How does a small helical protein hold on to a surface where oily side chains lie among acidic ones? Covering methionine, leucine and aromatic rings is favorable, but stripping water from a nearby carboxylate is costly unless it finds a polar partner. This is the problem posed by a site on the ribosome hibernation promoting factor from Planctomycetota.

Target sequence: MNVTVKSPHMEVTDSIREFVEGKVAKLPKYYDMIQSVDVILDMEADQAVVEIVVSAKRRNTFVATHRAEDLYASVDQCLHKITEQLRRHKDRVRDRQGPSHSELSGGGL

The starting design is a 63-residue, three-helix minibinder: SKEEELREVMEKLFKLVKEGSKDKKQILWLGNIIFILMRKAKKSDKVIEAFDKFFDDVKKALN

Here is the predicted structure of the unmutated complex.
Amino acid sequence: MNVTVKSPHMEVTDSIREFVEGKVAKLPKYYDMIQSVDVILDMEADQAVVEIVVSAKRRNTFVATHRAEDLYASVDQCLHKITEQLRRHKDRVRDRQGPSHSELSGGGL
Amino acid sequence: SKEEELREVMEKLFKLVKEGSKDKKQILWLGNIIFILMRKAKKSDKVIEAFDKFFDDVKKALN
């Protein structure tokens, strides 16, 4: 899993990179098909802005953003949004092995 | 090291404040980094609160 931490306007120190990488390293526990994670950090007004793009196998992409005054909280909340998307996707993949539309006799809306 | 980086970032912030910098984004960025570094270095709540009070004053001066 390749992890990139960048900021368009701010210096990303090694300790900030290590902090973010340490948080992101937990994502494969939620979905094991992750290939890369791109994290973008910025400040906008008095808000710490975080964007996380997760690229997975089969062209799956998961994107979340979050804004908070506290950068630590913004990273954690953005990762929470990503883990919810990964969990829902994993559940959908499992659910595809259920009855097909044709098996259910075309009744559905 | 974490302690060395914390000192370096603190010095950068103090320098900007002493110079009367108006770069609000850079000042806020450095303050947020210091909070993260303090948590990673497991600084006491007392140390973190002291910085928080200082940083509140810095933010007020930017307005």
């Amino acid at each position: 899993m390749n992890v990139t931490v960048k900021s368009p306007h701010m210096e990303v120190t090694d300790s900030i990179r290590e902090f973010v990488e340490g948080k992101v390293a937990k994502l494969p526990k939620y979905y094991d098909m992750i290939q890369s994670v791109d994290v973008i950090l910025d400040m906008e007004a008095d808000q710490a802005v975080v964007e996380i793009v997760v690229s997975a196998k089969r062209r799956n992409t998961f994107v979340a953003t979050h804004r908070a005054e506290d950068l630590y909280a913004s990273v954690d909340q953005c990762l929470h949004k990503i883990t919810e998307q990964l969990r829902r996707h994993k559940d959908r993949v499992r659910d595809r092995q259920g009855p097909s539309h044709s098996e259910l006799s075309g009744g559905g809306l | 090291s974490k302690e060395e980086e914390l000192r370096e970032v603190m010095e950068k912030l103090f320098k900007l404040v002493k110079e009367g910098s108006k770069d609000k984004k850079q000042i806020l960025w450095l303050g947020n980094i210091i909070f993260i570094l303090m948590r990673k270095a497991k600084k006491s709540d007392k140390v973190i609160e002291a910085f928080d009070k200082f940083f509140d004053d810095v933010k007020k001066a930017l307005n």

Every structure here is predicted, and every statement about binding comes from those models rather than from measurement.

The binder's second helix lies across target Met10, Ile16, Phe19, Leu41, Met43, Leu71 and Tyr72. Around these sit the target's acids, including Glu11, Glu18, Asp46, Glu69 and Asp70. Each variant is made from, and compared with, the best design so far, called the template.

## Variant 1: I36E, L37I, K40N

All three mutations lie in helix 2. Binder Ile36 rests against target Phe19, Leu71 and Tyr72, while Leu37 grazes target Ser15 and Lys40 forms a salt bridge with target Glu18. The variant ranks far lower and cannot be placed reliably on the target. Pushing a carboxylate into a hydrophobic patch is a plausible cause, though the other mutations may contribute.

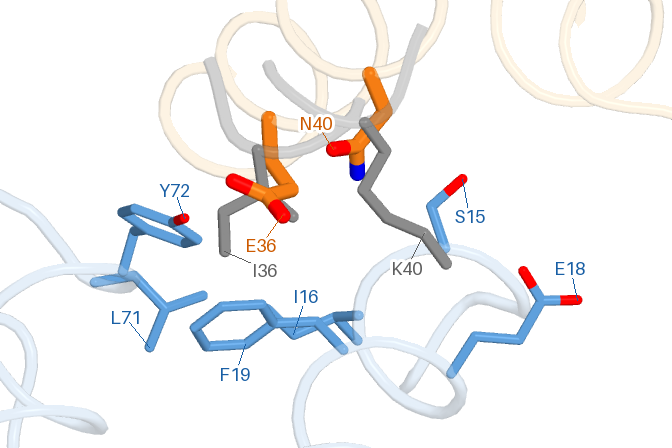
I36E and K40N near target Glu18, Phe19, Leu71 and Tyr72, with old side chains in gray, new ones in orange and target residues in blue. In every panel, a dashed line is a polar contact in that particular model; some don't hold up in repeat predictions, and the text doesn't count them.

## Variant 2: K25F, Q26Y

Early in helix 2, binder Lys25 leans on target Met10, which Gln26 only brushes. Making both aromatic is predicted to be severely damaging. No dependable complex emerges, so it is only a guess that two bulky rings crowd this edge of the site.

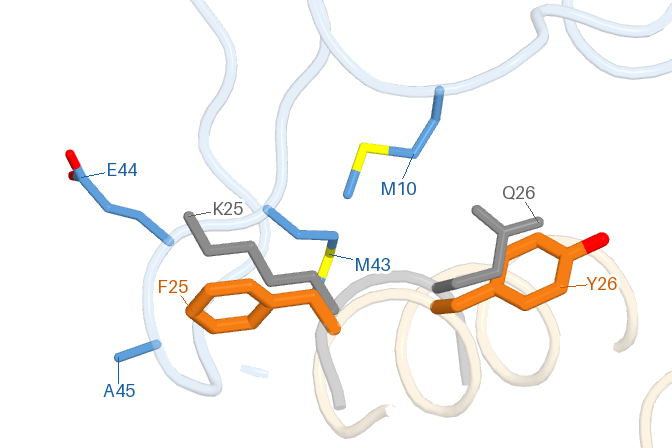
K25F and Q26Y beside target Met10, Met43, Glu44 and Ala45.

## Variant 3: I33T, K40A

Binder Ile33 contacts target Ile16, and Lys40 pairs with target Glu18. This variant outperforms the template in silico and takes its place. Thr33 keeps the contact with Ile16, while binder Trp29 now reaches that residue too and Leu37 settles against target Ser15. The salt bridge to Glu18 disappears, as does one between binder Arg39 and target Asp70. Smaller side chains may let the helix sit closer, outweighing these losses.

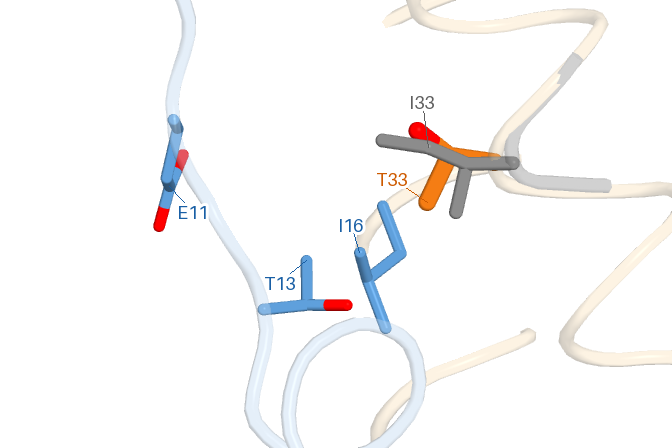
I33T with target Glu11, Thr13 and Ile16.

## Variant 4: K25N, Q26I, N32H

In the new template, Lys25 lies against target Met43 and Gln26 skims target Met10. Binder Asn32 touches target Leu71 and hydrogen-bonds to its backbone. The result is a much poorer predicted binder, with no trustworthy docking arrangement. Backbone hydrogen bonds demand precise geometry that histidine may not reproduce, but its effect cannot be separated from the other two mutations.

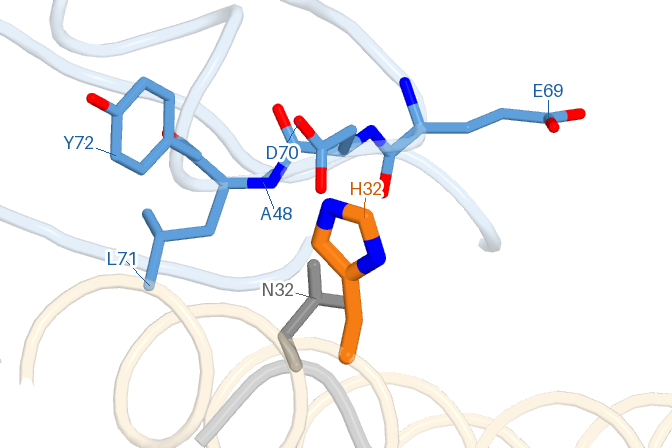
N32H, superimposed on the template's pose, near target Glu69, Asp70, Leu71 and Tyr72.

## Variant 5: L13F, F35L

Neither binder Leu13, in helix 1, nor Phe35, in helix 2, makes lasting contact with the target. The pair is predicted to be tolerated, ranking about level with the template, which is retained. Leu35 just reaches target Asp70, Phe13 stays off the interface, and binder Glu5 stops resting on target Ser15. Such peripheral changes seem to matter little.

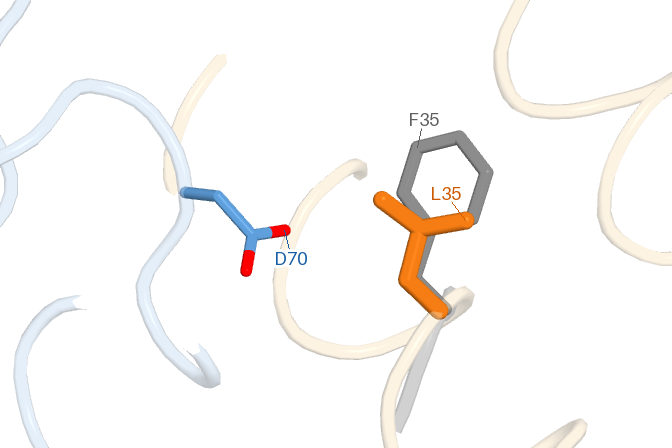
F35L next to target Asp70.

## Variant 6: E19S, V47E, K59S

Binder Glu19 is in helix 1, Val47 and Lys59 are in helix 3, and none consistently touches the target. The variant underperforms in silico. The new residues make no steady contacts either, yet binder Glu5 loses its hydrogen bonds to target Thr13 and the Ser15 backbone. The effect is presumably indirect, perhaps because a charge in place of valine disturbs the helical bundle.

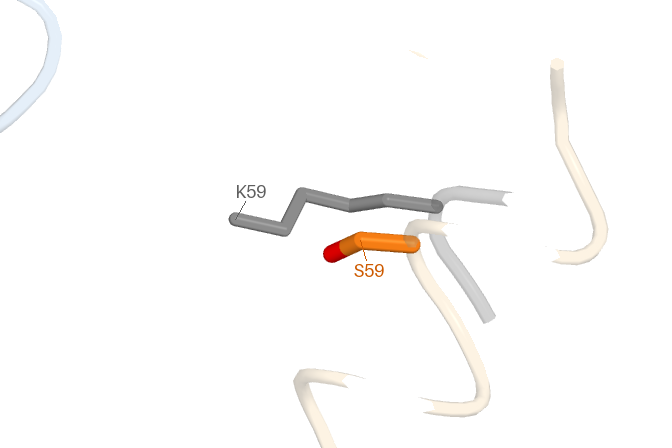
K59S, with no target residue near enough to be drawn.

## Variant 7: L28F, L37T

These leucines sit toward opposite ends of helix 2, Leu28 against target Met43 and Asp46, and Leu37 against target Ser15. The variant ranks far higher and becomes the template. Phe28 spans target Asp46 and Glu69, and Thr37 stays on Ser15. Binder Lys24, Thr33 and Ile36 gain contacts with target Ala45, Thr13 and Ser15, respectively. A broad ring may cover the rim better, and a small polar residue may suit the serine, but neither mutation is tested alone.

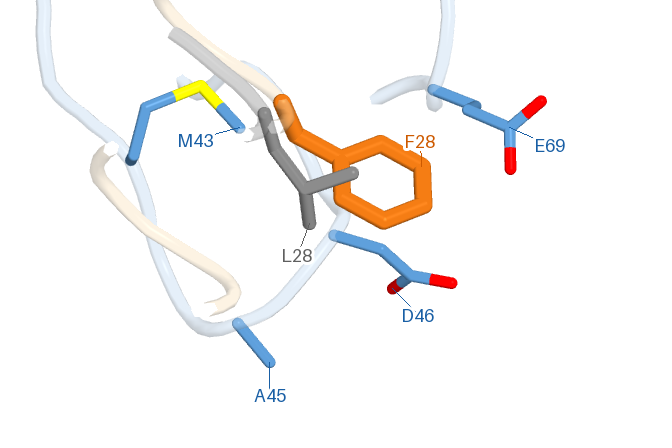
L28F among target Met43, Ala45, Asp46 and Glu69.

## Variant 8: T33Y, R39N

Binder Thr33 fits against target Thr13 and Ile16, and Arg39 lies along target Tyr72. In silico, the variant underperforms badly, and its position on the target is uncertain. Tyrosine is probably too large for the space threonine occupies, while asparagine may be too short to replace arginine against the target's ring.

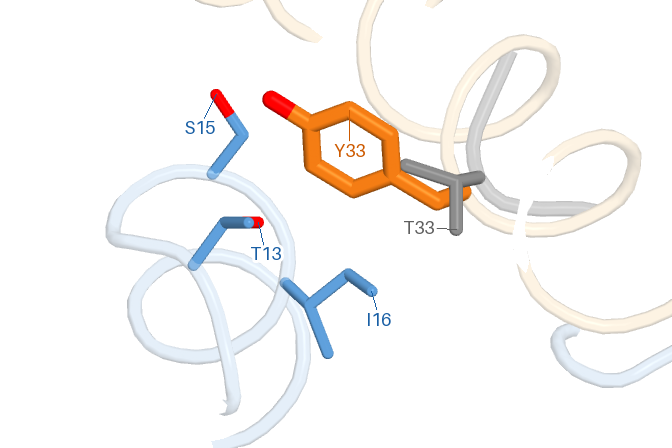
T33Y facing target Thr13, Ser15 and Ile16.

## Variant 9: I36V, K59Q

Binder Ile36 now contacts target Ser15, Ile16, Phe19 and Leu71, and Lys59 forms a salt bridge with target Glu69. The two mutations yield a far poorer predicted binder. Val36 retains Ile16 and Phe19 but loses Ser15 and Leu71, and both the salt bridge and binder Phe28's contact with Glu69 vanish. Removing even one methyl group can loosen a snug fit, although the lost charge pair could matter as much.

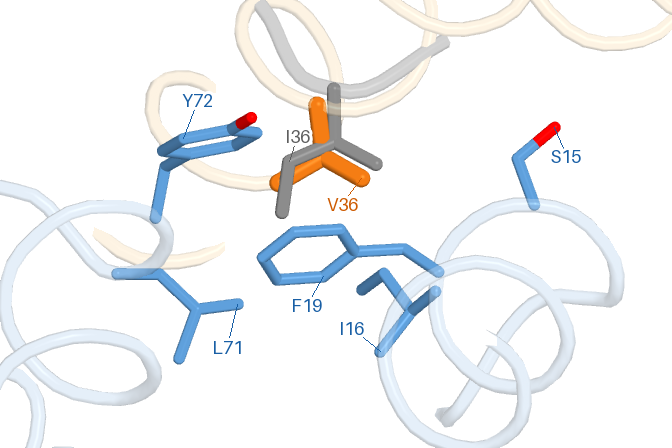
I36V with target Ser15, Ile16, Phe19, Leu71 and Tyr72.

## Variant 10: I36A, R39L, K59M

Binder Ile36 covers the patch around target Phe19, Arg39 meets target Tyr72, and Lys59 pairs with target Glu69. This combination ranks far below the template and gives no convincing complex. Alanine would leave the hydrophobic patch underfilled, and removing two positive charges probably makes the binder a worse match for an acidic surface.

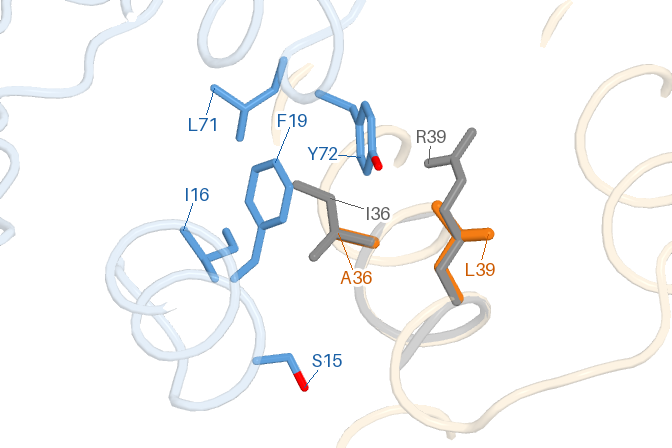
I36A and R39L, overlaid on the template's pose, near target Ile16, Phe19, Leu71 and Tyr72.

## Variant 11: W29M, T33M

Binder Trp29 nestles among target Met10, Glu11, Ile16, Leu41, Met43 and Leu71, and hydrogen-bonds to the Glu11 backbone. One turn along, Thr33 touches target Thr13 and Ile16. The methionines are predicted to be highly damaging, leaving no reliable pose. Methionine is hydrophobic but lacks the indole's flat face and NH donor, a likely explanation, though extra length at position 33 may also hurt.

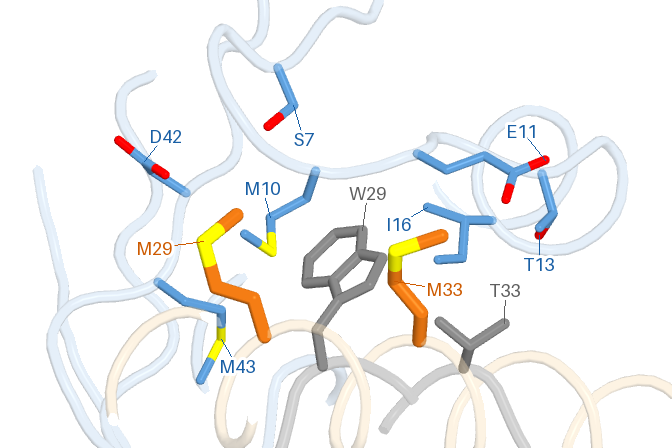
W29M and T33M, placed on the template's pose, with target Met10, Glu11, Thr13, Ile16 and Met43.

## Variant 12: K24L, N32W

Binder Lys24 contacts target Ala45, while Asn32 hydrogen-bonds to the backbone of target Glu69 and Leu71. The variant ranks much lower, and the modelling cannot dock it with confidence. Tryptophan probably sacrifices those bonds while adding bulk. This agrees with variant 4, although neither changes Asn32 alone.

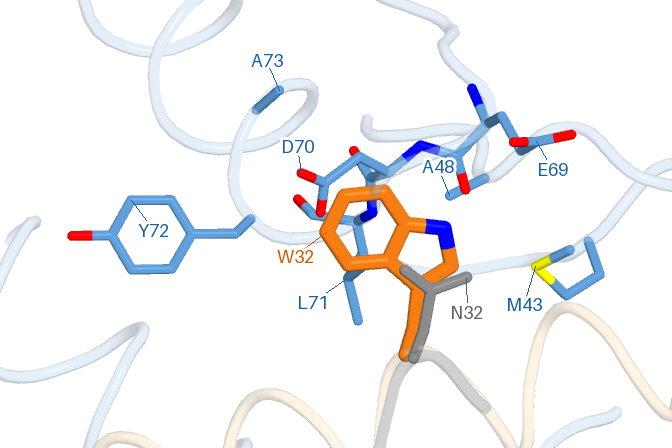
N32W, superimposed on the template's pose, amid target Met43, Glu69, Asp70, Leu71 and Tyr72.

## Variant 13: L13F, K25V, F35L

Binder Lys25 rests on target Met43, whereas Leu13 and Phe35 have no steady partner on the target. Together the mutations are predicted to be advantageous, and all three pass into the template. Val25 touches both target Met10 and Met43. Binder Phe28 shifts from target Glu69 to Met43 and Ala45, and Lys24 leaves Ala45. Since L13F and F35L were neutral on an earlier template, K25V is the likeliest contributor, perhaps because a compact nonpolar group fits well between the methionines.

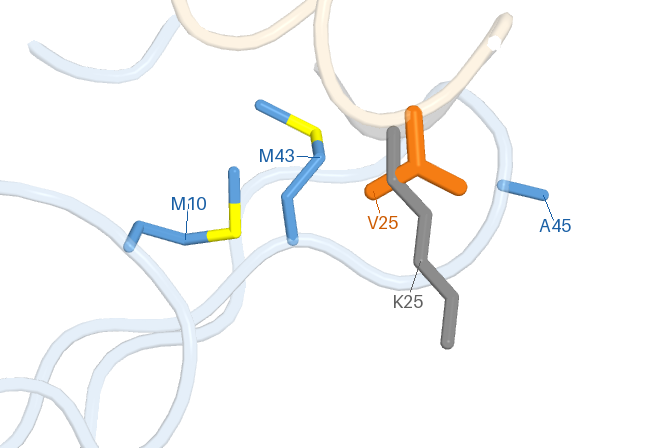
K25V beside target Met10, Met43 and Ala45.

## Variant 14: Q26S, F28M, I36L

Binder Gln26 grazes target Met10, Phe28 covers target Met43, Ala45 and Asp46, and Ile36 meets target Ser15, Ile16, Phe19 and Leu71. The variant is a poorer predicted binder. Met28 misses Ala45, and Leu36 trades Ser15 and Ile16 for target Tyr72, while Ser26 makes no lasting contact. Both larger replacements remain hydrophobic, which suggests that shape matters here: leucine has the same atoms as isoleucine but branches differently.

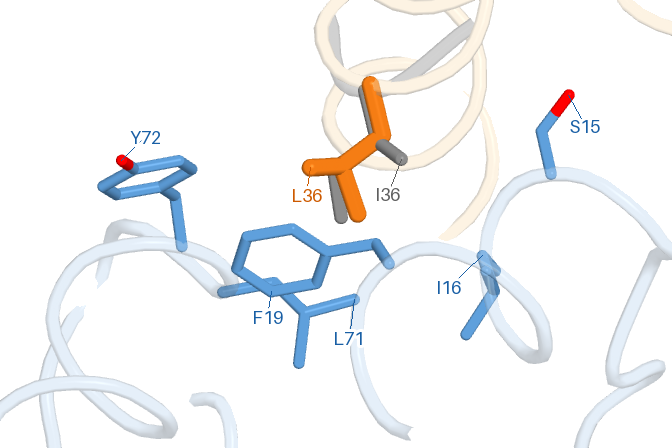
I36L against target Ser15, Ile16, Phe19, Leu71 and Tyr72.

## Variant 15: T37A, N63Q

Binder Thr37 sits against target Ser15, and the terminal Asn63 hydrogen-bonds to target Asp46. The ranking is essentially unchanged, so the template stays. Gln63 preserves the hydrogen bond, Ala37 only brushes Ser15, and binder Glu5 gains a contact with target Thr13. Apparently either amide serves, and threonine's hydroxyl is dispensable.

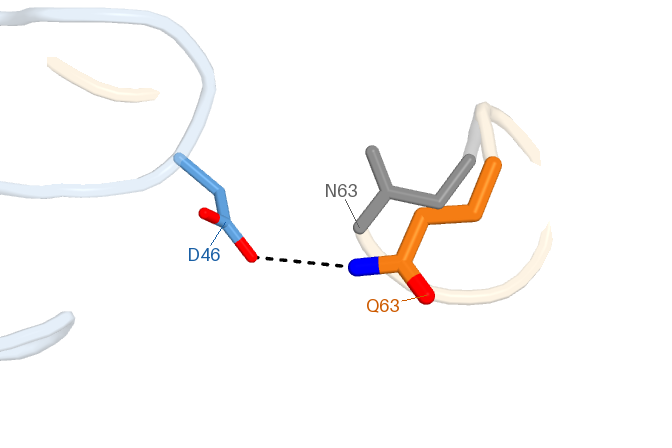
N63Q next to target Asp46.

## Variant 16: T37K, N63R

The same binder residues, Thr37 by target Ser15 and Asn63 by target Asp46, now become basic. This variant underperforms heavily in silico, with no well-defined complex. Positive charge evidently does not help everywhere on an acidic target. Lysine may be hard to accommodate against Ser15, but the arginine's role is unresolved.

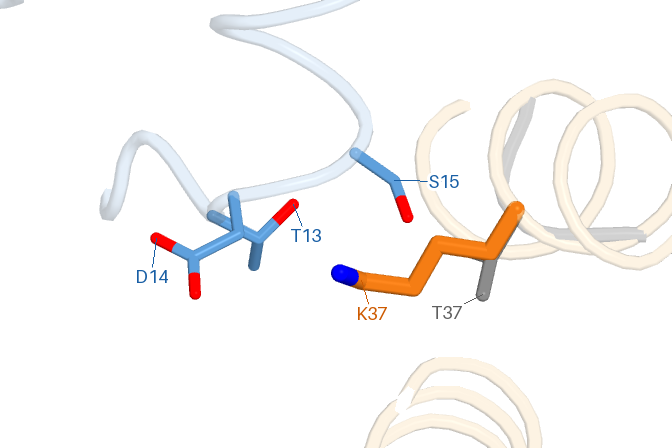
T37K, overlaid on the template's pose, near target Thr13, Asp14 and Ser15.

## What the target asks of a binder

The best design is variant 13, which ranks far above the start and carries L13F, K25V, L28F, I33T, F35L, L37T and K40A.

Final sequence: SKEEELREVMEKFFKLVKEGSKDKVQIFWLGNTILITMRAAKKSDKVIEAFDKFFDDVKKALN

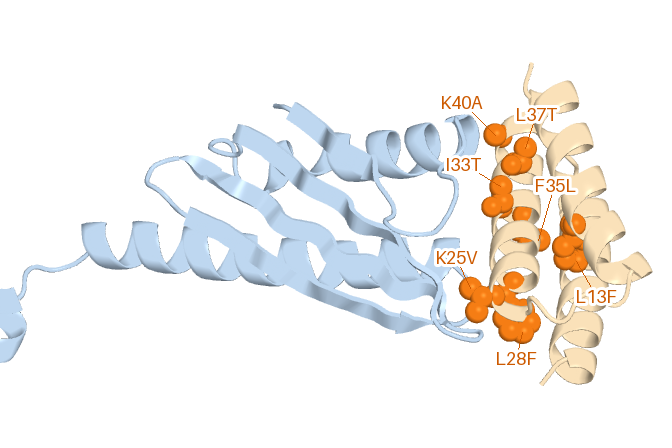
The whole final complex, with the target in pale blue, the binder in pale orange and side chains that differ from the start as orange spheres.

The predictions favor an interface carried by binder helix 2. At its center, Trp29 combines broad hydrophobic contact with a backbone hydrogen bond, Asn32 offers a small amide to the backbone of target Glu69 and Leu71, and Ile36 fits against target Ile16, Phe19 and Leu71. Around these, the models prefer a compact hydrophobe at binder position 25, an aromatic ring at 28, and small uncharged residues at 33 and 37.

At the rim, binder Lys2, Lys12 and Lys59 pair with target Glu18, Glu11 and Glu69, respectively. Binder Glu5 hydrogen-bonds to target Thr13 and Ser15, Arg39 lies on target Tyr72, and an amide at position 63 meets target Asp46. A salt bridge from position 40 appears unnecessary.

Because the mutations come in groups, the cautions for single positions are inferences. The predictions disfavor replacing Trp29 or Asn32, shrinking, reshaping or charging Ile36, placing large side chains at 33 or lysine at 37, and putting rings at both 25 and 26. Overall, they favor a close fit to the hydrophobic center, with charged groups kept at the edge where they can reach a partner.